Substitutions in a nanobody against a MerR family transcriptional regulator from Actinomycetes

Target sequence: MPDKVSTPGERSPWEDRSIPFYTIGQVSELLGLTPAALRRMEAEDVVAPERSEGGQRRYSRDEVELLRQAKELADEGITLPGVRKVLELRRQVDRLEDEIAMLREEQSETDT

Starting nanobody, numbered sequentially along the chain: QVQLQESGGGLVQAGGSLRLSCAASERSLSLYDVGWFRQAPGREREFLAQISFSGDYTYYAESVKDRTTISRDNAKNTVYLEMNNLNADDTGIYFCAARRVVIRSRGEEDEYWGQGTQVTVSS

The two are predicted to dock like this:
Amino acid sequence: MPDKVSTPGERSPWEDRSIPFYTIGQVSELLGLTPAALRRMEAEDVVAPERSEGGQRRYSRDEVELLRQAKELADEGITLPGVRKVLELRRQVDRLEDEIAMLREEQSETDT
Amino acid sequence: QVQLQESGGGLVQAGGSLRLSCAASERSLSLYDVGWFRQAPGREREFLAQISFSGDYTYYAESVKDRTTISRDNAKNTVYLEMNNLNADDTGIYFCAARRVVIRSRGEEDEYWGQGTQVTVSS
Repeated sequence: MPDKVSTPGERSPWEDRSIPFYTIGQVSELLGLTPAALRRMEAEDVVAPERSEGGQRRYSRDEVELLRQAKELADEGITLPGVRKVLELRRQVDRLEDEIAMLREEQSETDT
Repeated sequence: QVQLQESGGGLVQAGGSLRLSCAASERSLSLYDVGWFRQAPGREREFLAQISFSGDYTYYAESVKDRTTISRDNAKNTVYLEMNNLNADDTGIYFCAARRVVIRSRGEEDEYWGQGTQVTVSS
């Protein structure tokens, strides 16, 4: 059973969006998804939340945002395997856009 | 926009307690996580405690967790920090911050800070 324990002296969940923090009940309330729907999204590999020492799912802020997007896509009629693929492509687009922004900033410094 | 105002600071005797309030205006805090921070003179701002938007979950810095309580009252649009057994190292400016939990568009975080309230601990 992989348990993630917050290490004393490490960055807080406030500082690091990847640190697990929210329970399934909190995510359910925040997004308007039932716990069953959240478990289904996990089963379809939309998210892979960490488990606490007591076995409870803990979601990071990044995972909550991913689930929000998944809900929007599912509400449009996209199946969960399709949702997973769309989210993967969105991450790829984000990475490429960041790369383009970095290259444009480098070229701007060269041109001036 | 969320405007935050801390109150409840001032001079406190060593061994005493403080109870700070962070009141929000303009918008409800019901969709915001809230954190408390402090900054001593000449030092970097230090995280103290965080409370989830619903109030069901809290996280505390290890150095203060045994004497600190964060709570919220969404009906009053206010978050509280209570800290006991104060000492001189607790002197500083205390800030609250609110961060929207949901939906970061690319680019900017939706995060707001209060102006801070001074707490001074005397022996």

All structures and binding effects described here come from computation, and none has been measured.

(1) The first candidate combines Q50R and Y57F in CDR2. Binder Gln50 lies against target Trp14 and Phe21 and hydrogen-bonds to the Trp14 backbone, while binder Tyr57 contacts target Phe21 and hydrogen-bonds to target Arg58. The pair is predicted to be deleterious, and the starting design is kept. No reliable pose emerges. Arginine may crowd the aromatic patch, and phenylalanine lacks a hydrogen-bonding hydroxyl, but the two effects cannot be separated.

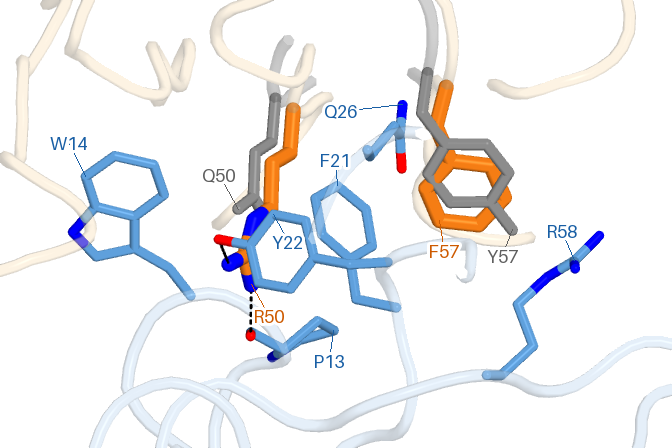
Q50R and Y57F near target Trp14, Phe21 and Arg58, with old side chains in gray, new ones in orange and target residues in blue. Dashes in these pictures mark polar contacts in a single prediction; the text counts only contacts that most of the models share.

(2) S54R lengthens a CDR2 serine that only grazes target Gln26 and Glu29. It is predicted to be neutral and is not retained. Binder Arg54 forms a salt bridge with target Glu29, and the backbone of binder Arg100 gains a hydrogen bond to target Arg61. An exposed ion pair may barely repay the cost of displacing water and ordering a flexible side chain.

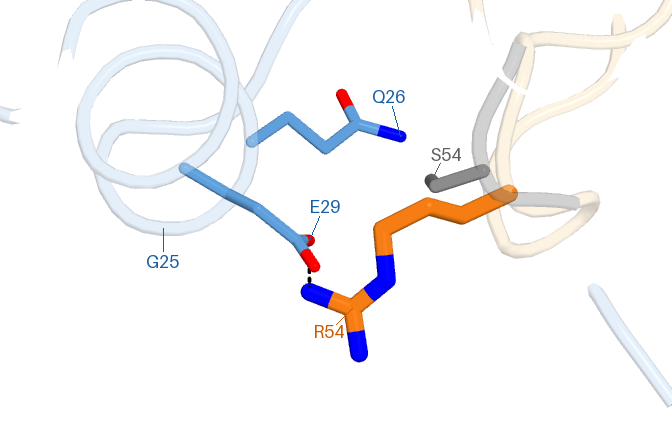
S54R beside target Gly25, Gln26 and Glu29.

(3) D33F replaces a CDR1 aspartate that rests against target Tyr22 and hydrogen-bonds to it. The candidate scores below the starting design and is dropped. Its placement on the target is uncertain, but a phenyl ring cannot reproduce the hydrogen bond and may be too bulky here.

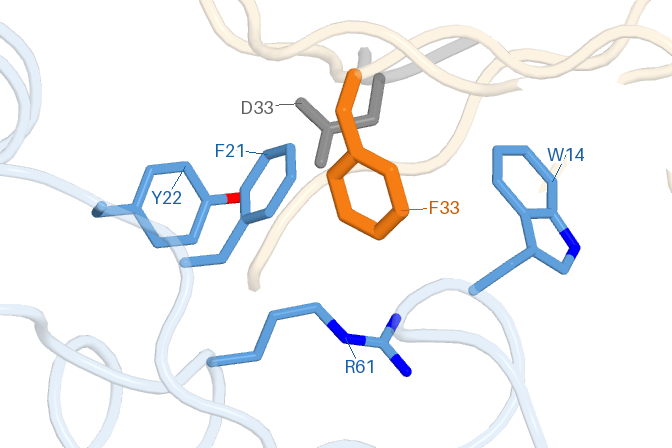
D33F with target Trp14, Phe21, Tyr22 and Arg61.

(4) G35V in CDR1 is paired with R99Q in CDR3. Binder Gly35 scarcely reaches target Trp14. Binder Arg99 contacts Trp14 and bonds to its backbone, but also lies against the like-charged target Arg61. The result is a predicted loss, and neither substitution is kept. The complex is not modelled with confidence. Valine could intrude on the space Trp14 occupies, or the arginine's hydrogen bond could be missed.

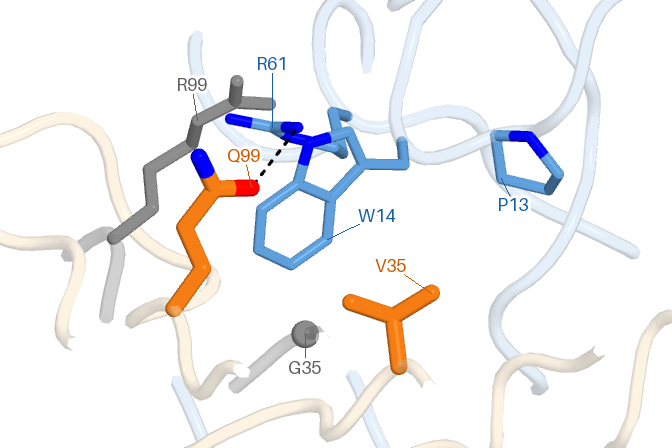
G35V and R99Q around target Pro13, Trp14 and Arg61.

(5) D56G in CDR2 and R106Y in CDR3 alter residues with only marginal contacts, to target Gln26 and Glu97 respectively. Together they are predicted to be neutral, so the starting design stands. Binder Gly56 still just brushes Gln26, and binder Tyr106 finds no consistent partner. Both positions appear peripheral in this pose.

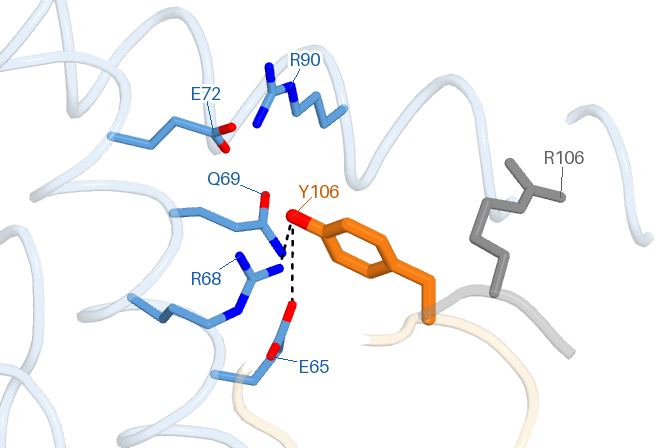
R106Y with target Glu65, Arg68, Gln69 and Glu72, the old binder being superposed on the new pose.

(6) F53N removes a CDR2 ring that lies across Gln26, Glu29 and Leu30 of a target helix. The candidate scores level with the starting design and is not adopted. Its pose is unreliable, so the contacts cannot explain the result, although the ring may contribute less than its position suggests.

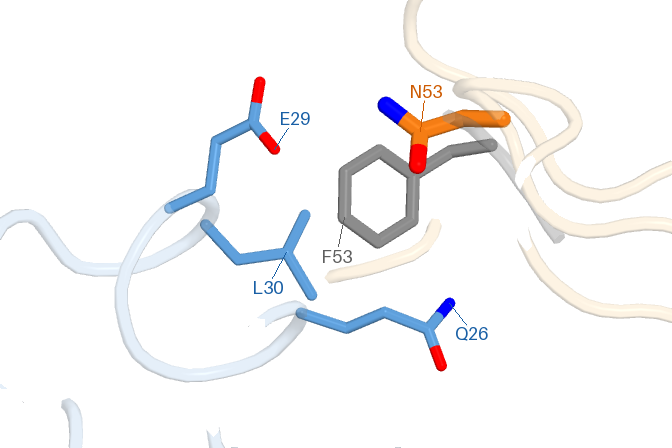
F53N facing target Gln26, Glu29 and Leu30.

(7) Y57Q exchanges the CDR2 tyrosine that contacts target Phe21 and hydrogen-bonds to target Arg58. A large gain is predicted, and this becomes the best design so far. Binder Gln57 sits against target Phe21, Thr23 and Gln26, and binder Gln50 now also reaches target Pro13. A slimmer, flexible polar side chain probably fits this partly polar surface better than a rigid ring, letting CDR2 settle closer.

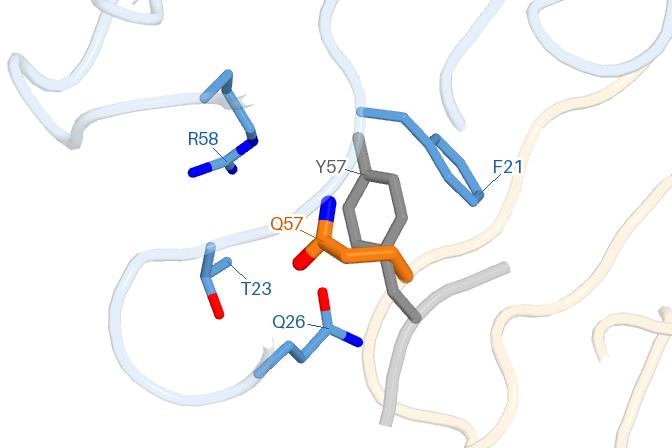
Y57Q among target Phe21, Thr23, Gln26 and Arg58.

(8) L31F enlarges a CDR1 leucine at the fringe of target Leu30. The predicted effect is neutral, and leucine stays. Binder Phe31 makes equally slight contact, so the added hydrophobic surface seems to go unused.

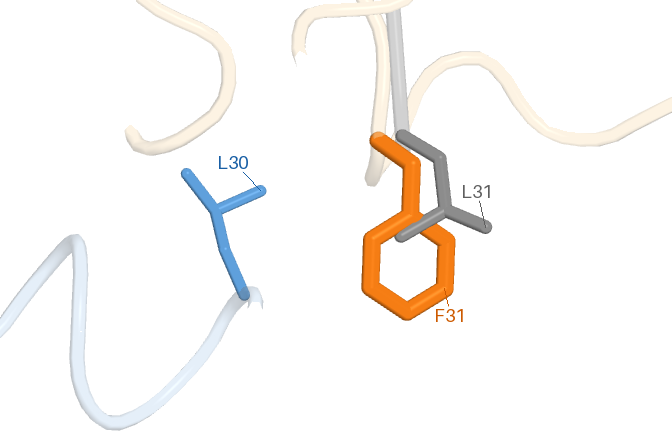
L31F near target Leu30.

(9) This candidate joins F53P in CDR2 to R100L in CDR3. Binder Phe53 currently rests on target Tyr22, Gln26 and Leu30, while binder Arg100 lightly touches target Arg61. The combination is predicted to be beneficial, and both substitutions are carried forward. Binder Pro53 retains only faint contacts, the backbone of binder Leu100 hydrogen-bonds to target Arg61, and binder Asp33 now meets target Trp14. Proline may stiffen CDR2, and leucine removes a positive charge near Arg61, but neither is tested alone.

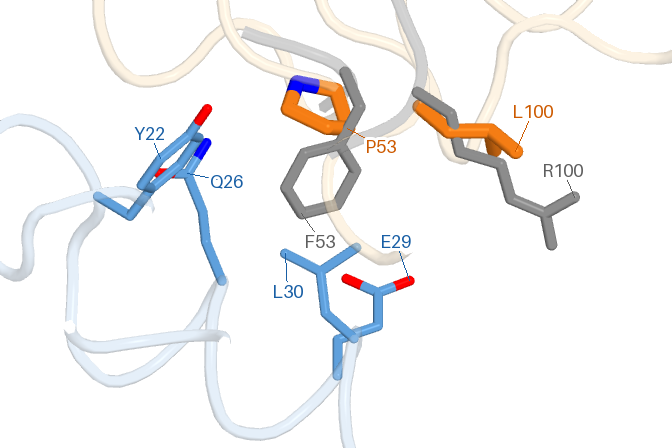
F53P and R100L, with target Tyr22, Gln26, Glu29 and Leu30.

(10) Q57Y restores the original CDR2 tyrosine in place of a glutamine that now contacts target Phe21, Thr23 and Arg58 and hydrogen-bonds to the last. It scores far below the best design so far, and glutamine is retained. Binder Tyr57 keeps only Phe21, and the bond from binder Leu100 to target Arg61 disappears. This agrees with candidate 7 and again suggests that the ring fits poorly.

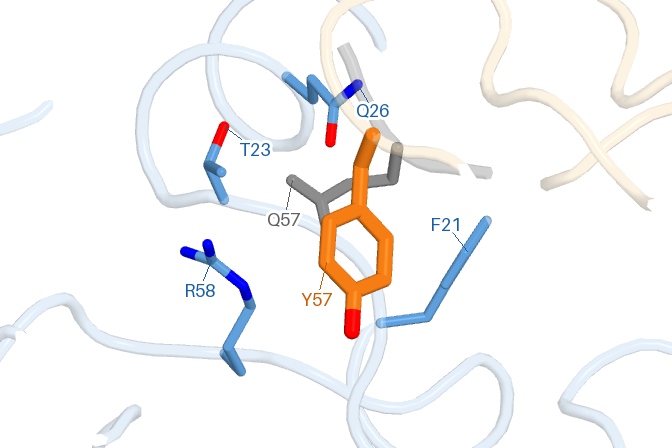
Q57Y against target Phe21, Thr23, Gln26 and Arg58.

(11) G35R in CDR1 accompanies Q50R in CDR2. Binder Gly35 is just within reach of target Trp14, and binder Gln50 contacts target Pro13, Trp14 and Phe21 while bonding to the Trp14 backbone. The prediction is a large loss, and the pair is discarded. No dependable pose is obtained. Two long cationic side chains plausibly crowd the site that receives the tryptophan, though their separate roles are unknown.

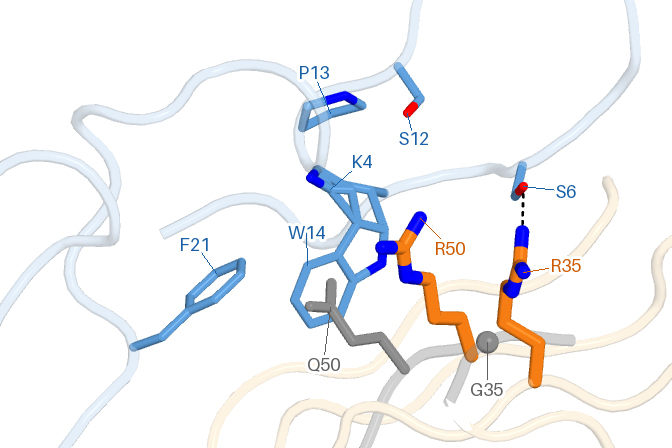
G35R and Q50R near target Ser12, Pro13, Trp14 and Phe21.

(12) Y59Q in CDR2 is combined with V102I in CDR3. Binder Tyr59 lies along target Val5, Ser6, Ser12 and Pro13, and binder Val102 contacts target Leu31 and Arg68. The candidate is predicted to be deleterious and is set aside. The pose shifts, moving binder Gln59 onto target Pro13, Ile19 and Phe21, and binder Ile102 onto target Leu30. Other contacts appear, but hydrogen bonds to target Gln26 and Arg61 are lost. The tyrosine ring may be needed to hold the target's N-terminal loop, although the isoleucine could also drive the shift.

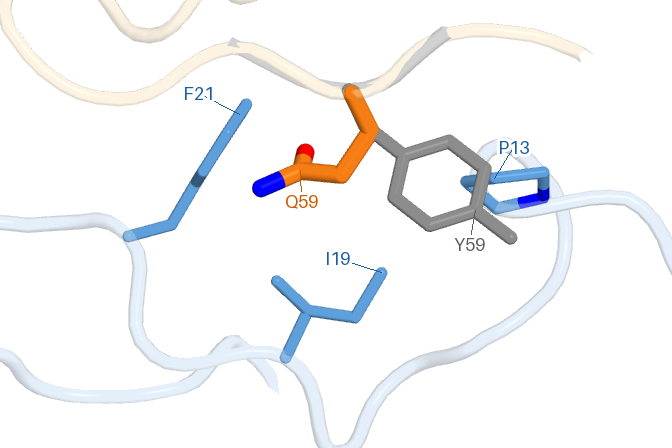
Y59Q with target Pro13, Ile19 and Phe21, the old binder being superposed on the new pose.

(13) S54I in CDR2 comes with R99Q in CDR3. Binder Ser54 hydrogen-bonds to target Gln26, while binder Arg99 bonds to the backbone of target Trp14 and lies against target Arg61. The candidate scores above the best design so far and replaces it. Binder Ile54 leans on Gln26 and bonds to it through its backbone. Binder Gln99 keeps contact with Trp14 and hydrogen-bonds to Arg61, so a likely repulsion gives way to a polar pairing. Binder Asp56 also gains a bond to target Thr23, and binder Val102 reaches target Leu30. Either substitution may account for the gain. In hindsight, G35V is the likelier liability in candidate 4, though the background differs.

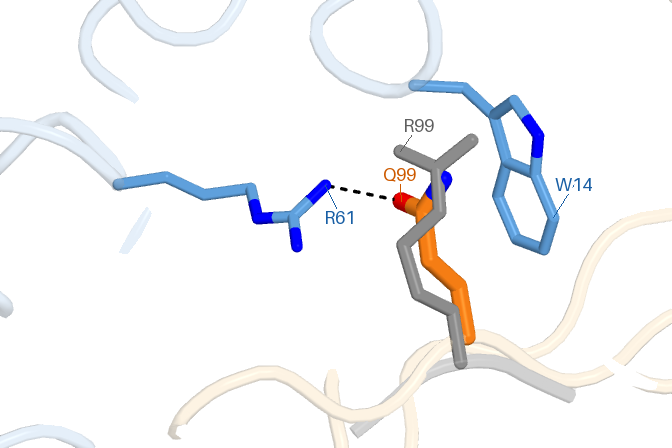
R99Q beside target Trp14 and Arg61.

(14) P53S and D56L both fall in CDR2, where binder Pro53 contacts target Gln26 and binder Asp56 hydrogen-bonds to target Thr23. They are predicted to be strongly deleterious, and neither is kept. Binder Ser53 only skims target Leu30, and binder Leu56 has no stable contact. Binder Ile54 slides from target Gln26 to Glu29 and Leu30, and the contacts of binder Asp33 with target Trp14 and binder Gln57 with target Arg58 lapse. Losing the proline's rigidity, the aspartate's bond or both probably unsettles the loop.

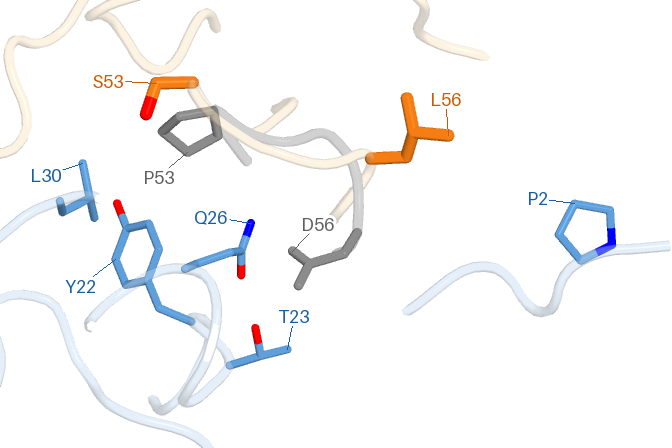
P53S and D56L with target Tyr22, Thr23, Gln26 and Leu30.

(15) G35S in CDR1 is paired with D56R in CDR2, changing the glycine at the edge of target Trp14 and the aspartate bonded to target Thr23. A large predicted loss follows, leaving the best design so far unchanged. Binder Ser35 now contacts Trp14, but binder Asp33, Phe47 and Gln50 all lose it, suggesting that even a small side chain displaces the indole. Binder Arg56 merely grazes target Gln26. Position 56 tolerated glycine in candidate 5, but that preceded the Thr23 bond, whose loss may also matter here.

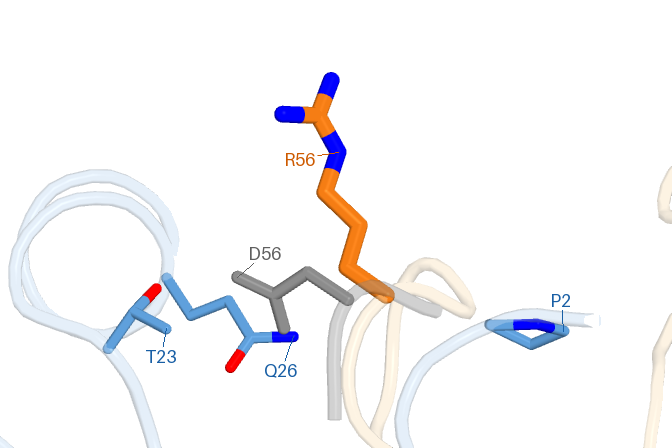
D56R near target Pro2, Thr23 and Gln26.

(16) Y59M in CDR2 is combined with A97E in CDR3. Binder Tyr59 contacts target Val5, Ser6, Ser12 and Pro13 and hydrogen-bonds to the backbone of target Thr7, while binder Ala97 abuts target Trp14. This candidate falls far below the best design so far and is not kept. Its pose cannot be assigned with confidence. Methionine lacks the tyrosine's ring and hydroxyl, and glutamate would put a charge against the indole, so either could be responsible.

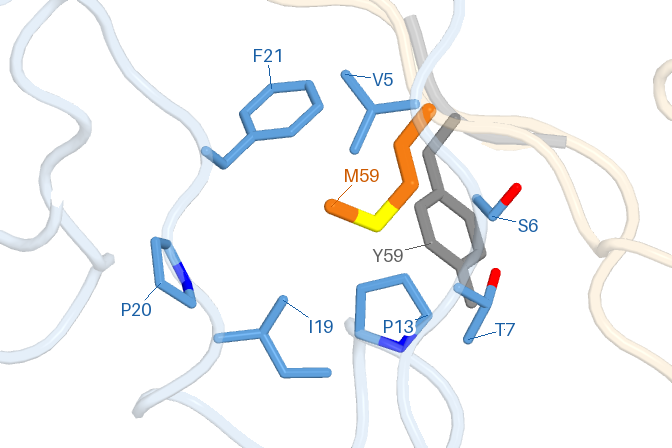
Y59M with target Val5, Ser6, Thr7 and Pro13.

The best design overall is candidate 13, which carries F53P, S54I, Y57Q, R99Q and R100L. It is predicted to bind far better than the starting nanobody, with a confidently modelled interface.

Final sequence: QVQLQESGGGLVQAGGSLRLSCAASERSLSLYDVGWFRQAPGREREFLAQISPIGDQTYYAESVKDRTTISRDNAKNTVYLEMNNLNADDTGIYFCAAQLVVIRSRGEEDEYWGQGTQVTVSS

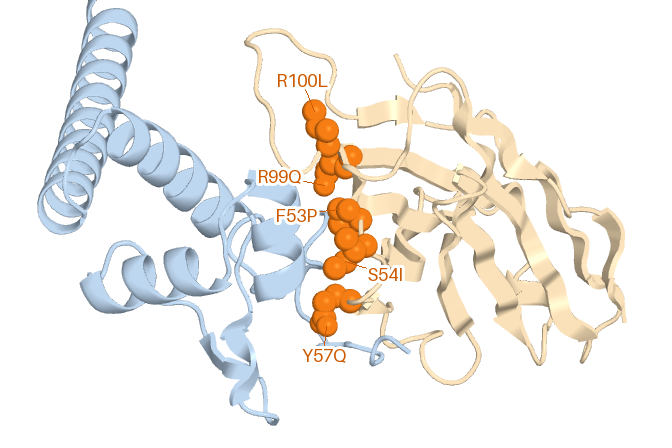
The final complex, with the target in pale blue, the binder in pale orange and side chains that differ from the start as orange spheres.

The predictions favor a binder that cradles target Trp14 with Asp33, Phe37, Phe47, Gln50, Ala97 and Gln99, leaving room at Gly35. Every candidate that enlarges binder position 33, 35, 50 or 97 scores lower, although only D33F is tested alone.

At target Phe21, Thr23 and Arg58, the best-supported preference is for glutamine over tyrosine at binder position 57. Nearby, the favored design sets Pro53 and Ile54 against target Gln26 and uses Asp56 to hydrogen-bond to target Thr23. Binder Tyr59 lines the target's N-terminal loop, while binder Thr58 and Tyr60 pair through their backbones with target Val5. Near target Arg61, uncharged residues at binder positions 99 and 100 appear preferable to arginines, and binder Val101 and Val102 supply compact hydrophobic cover for target Tyr22, Leu30 and Leu31.

The predictions argue against bulk or added charge around target Trp14, and they offer no support for replacing binder Tyr59 or a hydrogen-bonded Asp56. A salt bridge to target Glu29 or a larger ring at peripheral binder position 31 brings no predicted benefit.